# Antibody Fv design against a DUF3006 protein

The target was a DUF3006 domain-containing protein from Bacillota, possibly a single domain of it.

Target sequence: MKKYIIDRFEDIYAICEQEDQSFLHILRSKLPECIKEGDCIIEKEDGTFSIDVNEKLEREHRIREKMNHLFE

Starting Fv, numbered sequentially along each chain: VH: QVQLQQSGAELVRPGASVTLSCKASGYTRPNYAIHWVKQTPVHGLEWIGTIPMGKGMRAYNQKFKGKAILTAGKSSSTAYMELRSLTSEDSAVYYCTGRDRNDYYWGQGTLVTVSA VL: DVVMTQTPLSLPVSLGDQASISCRSSQSLLQSDGNSYLHWYLQKPGQSPNLLIYKVSNRGSGVPDRFSGSGSGTDFTLKISRVEAEDLGVYFCSQASYPPVTFGGGTKLEIK

All structures and binding effects described here were computed, not measured.

## Around the target's Asp11 loop

The first variant carried heavy-chain Arg99→Leu in CDR-H3, where the arginine had packed on target Glu10 and formed a salt bridge with Asp11. For this variant, the predicted strength of binding shrank sharply, and no reliable pose emerged. Leucine cannot pair with a carboxylate, so this acidic patch probably lost an important partner.

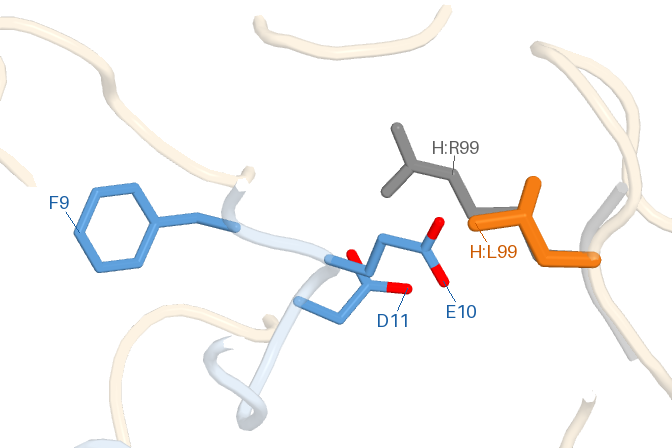
Heavy-chain Arg99→Leu overlaid on the baseline pose near target Phe9, Glu10 and Asp11, with the old side chain gray, the new one orange and target residues blue. In every panel, a dashed line is a polar contact in that particular model; only those that persist from model to model count as bonds in the text.

Heavy-chain Asn31→Asp and Gly56→Glu came together. Asn31, in CDR-H1, had rested on target Phe23, while Gly56, in CDR-H2, had grazed Leu24 and His25. Against the target, this form was predicted to perform far worse than the baseline. It had no dependable pose, and either new negative charge could have been responsible.

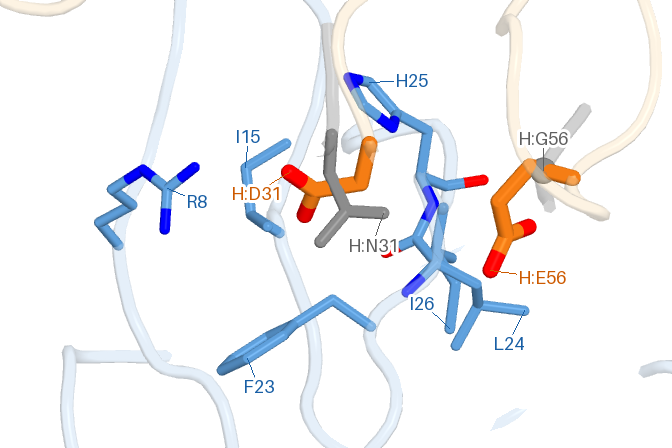
Heavy-chain Asn31→Asp and Gly56→Glu overlaid on the baseline pose near target Phe23, Leu24 and His25.

Heavy-chain Tyr104→Glu (CDR-H3) and light-chain His39→Asn (CDR-L1) replaced two hydrogen-bond partners of target Asp11; the tyrosine had also packed against it. Had these edits been adopted, the target was expected to be held far more weakly. The complex could not be modelled with confidence. Glutamate might repel Asp11 and asparagine might fall short of it, but the effects were not separated.

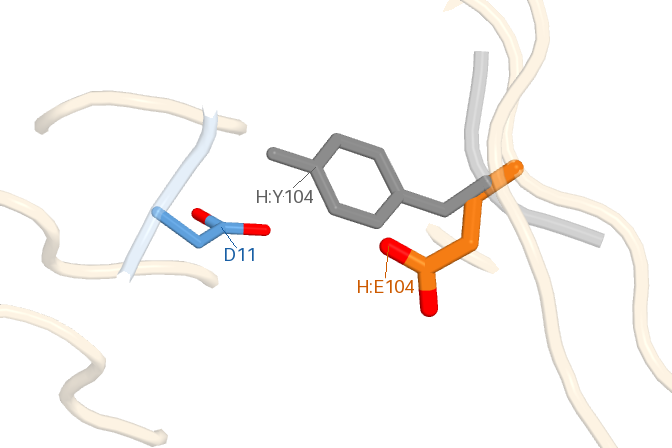
Heavy-chain Tyr104→Glu overlaid on the baseline pose beside target Asp11.

Heavy-chain Lys55→Leu was paired with light-chain His39→Gln. Lys55, in CDR-H2, had packed on target Leu24 and made a backbone-to-backbone hydrogen bond with His25, while His39 had bonded to Asp11. Predicted affinity went down. Leu55 kept both contacts, but Gln39 only brushed Asp11. The missing hydrogen bond was the likelier cause, although losing the lysine's charge may also have mattered.

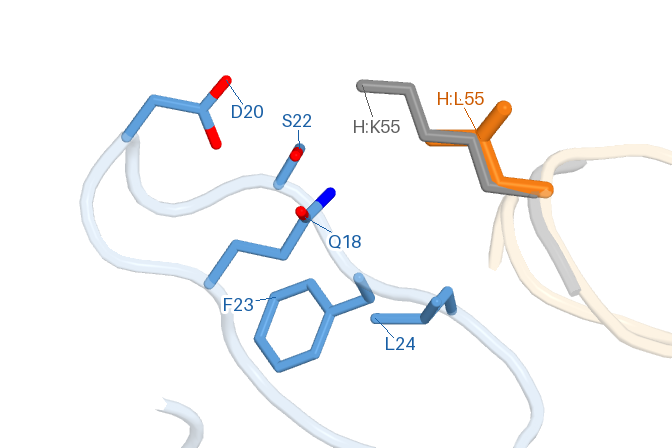
Heavy-chain Lys55→Leu near target Asp20, Phe23 and Leu24.

Next came heavy-chain Tyr32→Thr and light-chain Ala96→Glu. Tyr32, in CDR-H1, had skimmed target His25; Ala96, in CDR-L3, had packed on Asp11 and bonded backbone to backbone with Ile12. The prediction was reduced binding. Thr32 remained peripheral, and Glu96 kept the alanine's contacts but brought a like charge close to Asp11, a plausible penalty. Heavy-chain Arg29 and Asn31 also lost their packing on target Arg8 and Phe23, which new contacts with His25 and Ser29 apparently did not offset.

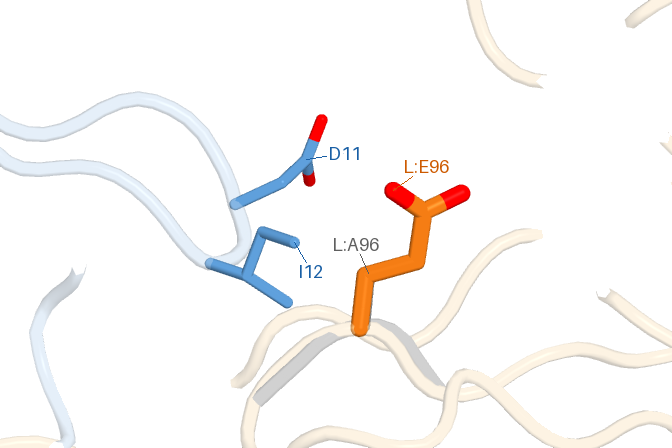
Light-chain Ala96→Glu beside target Asp11 and Ile12.

## Along the target's Tyr13 and His25 strands

Heavy-chain Gly56→Glu was then tried alone, at the glycine that had grazed target Leu24 and His25. With this edit, the binder appeared in the prediction to bind far less tightly, and no credible pose remained. It was therefore enough to account for the earlier result with Asn31→Asp. Gly56 lay between two residues bonded to the backbone of target His25, and this stretch may have needed glycine's small size or flexibility.

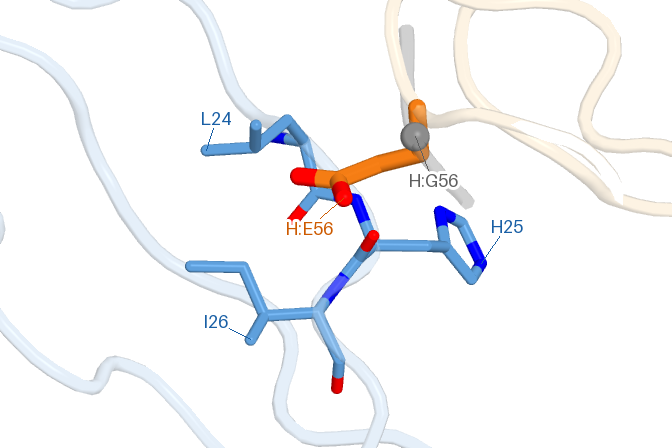
Heavy-chain Gly56→Glu overlaid on the baseline pose near target Leu24, His25 and Ile26.

Heavy-chain Tyr32→Phe and Arg99→Asn changed the slight contact with target His25 and the residue that had engaged Glu10 and Asp11. Computed binding strength fell steeply, again without a trustworthy pose. The phenylalanine could not be judged separately, but both replacements of Arg99, one hydrophobic and one polar, pointed to a need for its charge and reach.

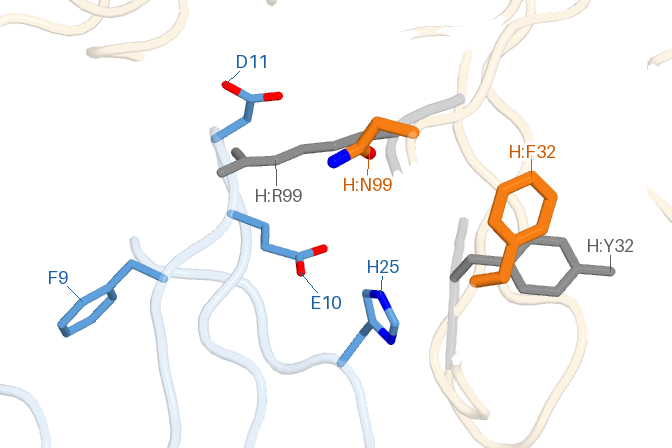
Heavy-chain Tyr32→Phe and Arg99→Asn overlaid on the baseline pose near target Glu10, Asp11 and His25.

Heavy-chain Ala33→Pro altered a CDR-H1 residue that had made only glancing contact with target Tyr13 and His25. This form was predicted to outperform the baseline and took its place. Pro33 packed on both rings, probably filling space that alanine had left open, and may have stiffened the loop. Heavy-chain Asn31 shifted its packing from target Phe23 to His25, and Arg29 stopped packing on Arg8. Light-chain Tyr37 traded a hydrogen bond to target Arg28 for packing on Glu10.

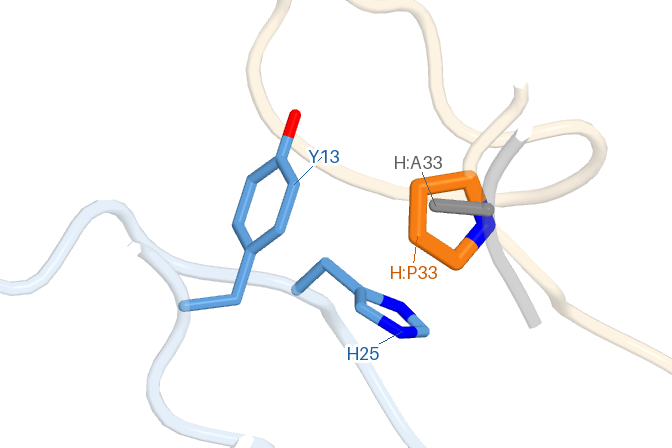
Heavy-chain Ala33→Pro beside target Tyr13 and His25.

On that baseline, heavy-chain Met57→Glu was combined with Asn102→Asp. Met57, in CDR-H2, had packed on target Ile26, Leu27, Lys30 and Phe49, with backbone hydrogen bonds to Tyr13 and His25. Asn102, in CDR-H3, had no consistent contact. With these edits adopted, the modelled hold on the target would have been much weaker. Glu57 retained only a new salt bridge to target Lys30, heavy-chain Pro52 lost its packing on Tyr13 and His25, and Asp102 stayed disengaged. One ion pair was probably a poor exchange for a largely hydrophobic anchor.

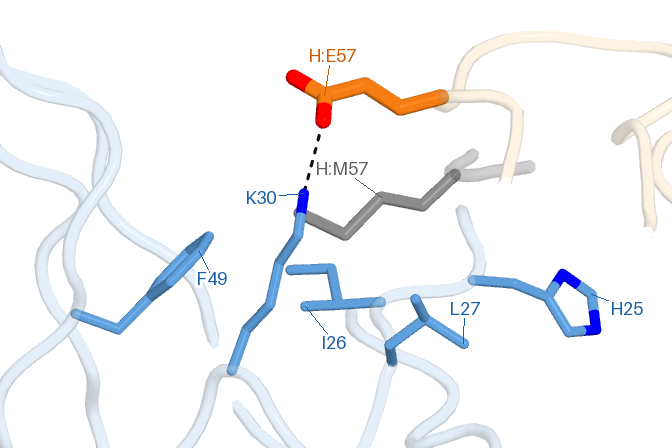
Heavy-chain Met57→Glu among target His25, Ile26, Leu27, Lys30 and Phe49.

Heavy-chain Arg29→Tyr accompanied light-chain Ala96→Ser. Arg29, in CDR-H1, had formed a salt bridge with target Glu10 despite lying near Arg8, and Ala96 had contacted Asp11 and Ile12. Computed affinity dropped. Tyr29 found no lasting contact, and heavy-chain Asn31 lost its packing on target His25. Ser96 kept the alanine's contacts and added a hydrogen bond to Asp11. The lost salt bridge seemed the likelier cause, leaving serine's own effect unresolved.

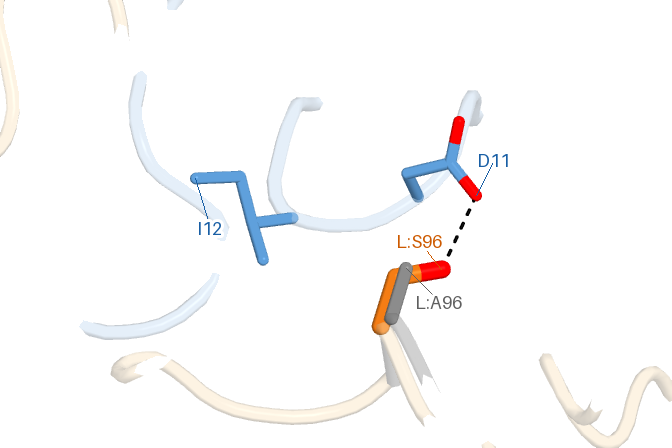
Light-chain Ala96→Ser beside target Asp11 and Ile12.

Heavy-chain Pro33→Ile and Pro52→Val replaced the CDR-H1 and CDR-H2 prolines that had both packed on target Tyr13 and His25. The prediction was a large loss of binding, with no convincing pose. Both replacements were hydrophobic, which suggested that ring shape or backbone restraint mattered at one or both positions.

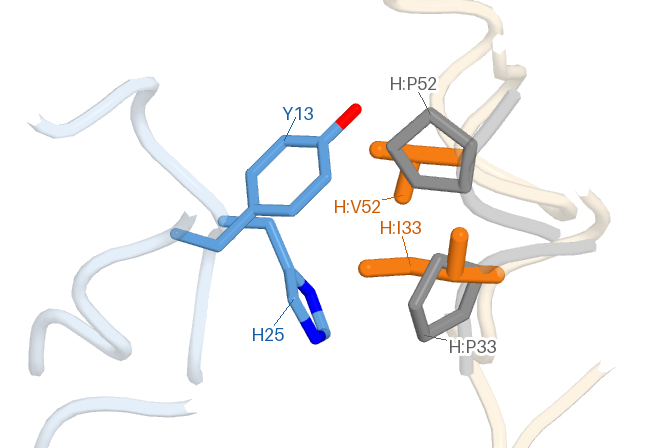
Heavy-chain Pro33→Ile and Pro52→Val beside target Tyr13 and His25.

## The light-chain loops and the edges of the site

Light-chain Gln31→Arg changed a CDR-L1 residue that had packed on Arg28 in the target's short helix. With this edit, the modelled binder appeared to bind less tightly. Arg31 kept that packing and formed a salt bridge with target Glu33, while light-chain Ser32 gained contacts with Glu33 and Cys34. Repulsion between the new arginine and target Arg28 may have outweighed these additions.

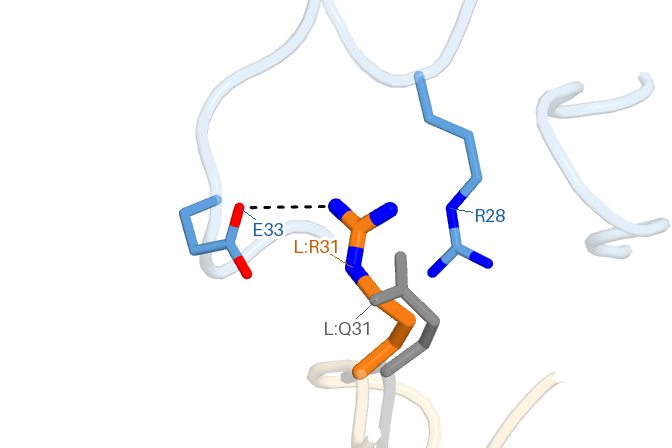
Light-chain Gln31→Arg near target Arg28 and Glu33.

Heavy-chain Gly56→Thr came with light-chain Tyr98→Arg in CDR-L3. The glycine had grazed target Leu24 and His25, and the tyrosine had brushed Ile12. For this variant, predicted binding strength shrank greatly. Thr56 made no stable contact, while Arg98 formed a salt bridge with target Glu33. The contacts did not explain so large a loss, but it fitted a need for glycine at heavy-chain 56, without clearing Arg98.

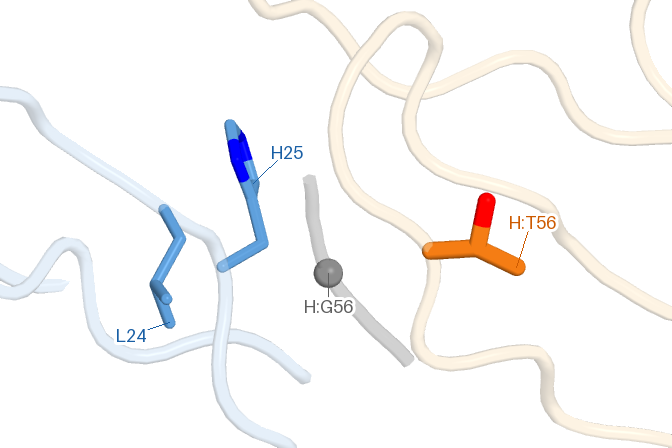
Heavy-chain Gly56→Thr near target Leu24 and His25.

Heavy-chain Arg29→Asp and Asn31→Leu replaced the salt-bridge partner of target Glu10 and a residue that by then both packed on and hydrogen-bonded to His25. This form was predicted to fare far worse than the baseline, and its pose was uncertain. Aspartate could repel Glu10, and leucine's side chain cannot hydrogen-bond, so either edit may have contributed.

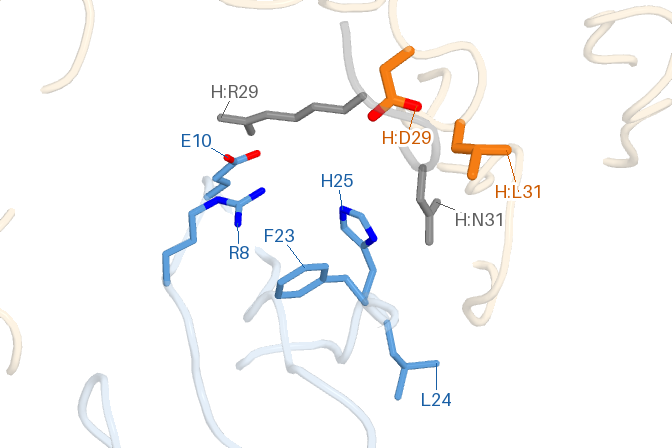
Heavy-chain Arg29→Asp and Asn31→Leu overlaid on the baseline pose near target Arg8, Glu10 and His25.

Heavy-chain Arg58→Pro was joined by light-chain Pro99→Ile. Arg58, in CDR-H2, had lightly touched target Tyr13 and Leu27, and Pro99, in CDR-L3, had packed on Ile12. With these edits the target was expected to be held more tightly, and both entered the baseline. Pro58 remained marginal, whereas Ile99 packed on Leu27 as well as Ile12. Broader hydrophobic contact was a plausible reason, though Pro58 might have steadied its loop; neither edit was tested alone.

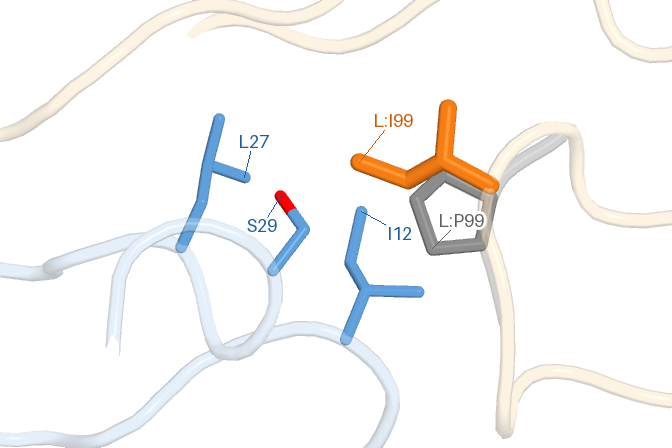
Light-chain Pro99→Ile near target Ile12, Leu27 and Ser29.

Light-chain Gln31→Arg was revisited on this baseline, where the glutamine had still packed on target Arg28. Predicted affinity stayed about level, and the edit was not kept. Arg31 again packed on Arg28 with their like charges close, and light-chain Ser32 again gained contacts with target Glu33 and Cys34, but there was no salt bridge. The contacts did not explain why the earlier penalty disappeared.

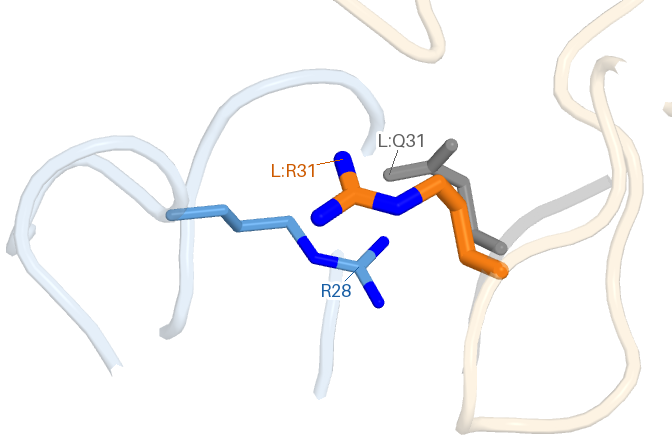
Light-chain Gln31→Arg beside target Arg28.

## What the target wants from a binder

The best design carried heavy-chain Ala33→Pro and Arg58→Pro with light-chain Pro99→Ile. It was predicted to bind better than the starting Fv, with moderate confidence in the modelled interface.

Final sequences: VH: QVQLQQSGAELVRPGASVTLSCKASGYTRPNYPIHWVKQTPVHGLEWIGTIPMGKGMPAYNQKFKGKAILTAGKSSSTAYMELRSLTSEDSAVYYCTGRDRNDYYWGQGTLVTVSA VL: DVVMTQTPLSLPVSLGDQASISCRSSQSLLQSDGNSYLHWYLQKPGQSPNLLIYKVSNRGSGVPDRFSGSGSGTDFTLKISRVEAEDLGVYFCSQASYIPVTFGGGTKLEIK

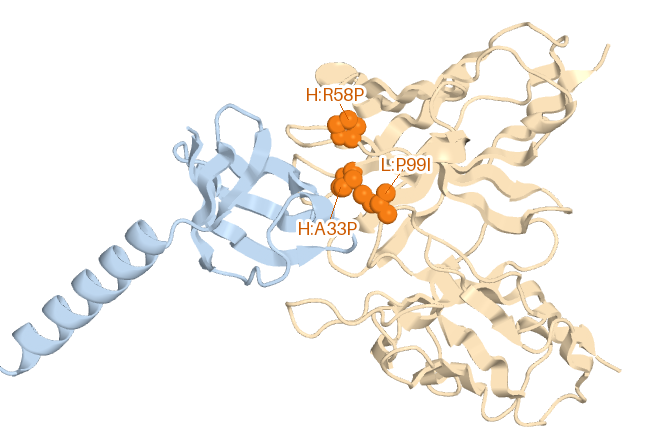
The final complex, with the target pale blue, the binder pale orange and side chains that differ from the start shown as orange spheres.

At target Glu10 and Asp11, the predictions favored positive charges and hydrogen-bond donors: heavy-chain Arg29, Arg99 and Tyr104, and light-chain His39, with a small alanine at light-chain 96. Along the target's strands, they favored heavy-chain prolines at 33 and 52, glycine at 56, and a hydrophobic Met57 whose backbone paired with His25. Nonpolar bulk at light-chain 99 appeared to suit target Ile12 and Leu27. Several of these preferences rested on paired edits and remained tentative.

The predictions argued against acidic side chains near target Glu10 and Asp11, any side chain tried at heavy-chain 56, and giving up hydrophobic packing for a charge. No variant that added a salt bridge to target Lys30 or Glu33 improved predicted binding. Both advances came with added nonpolar packing and left the polar contacts to Asp11 intact.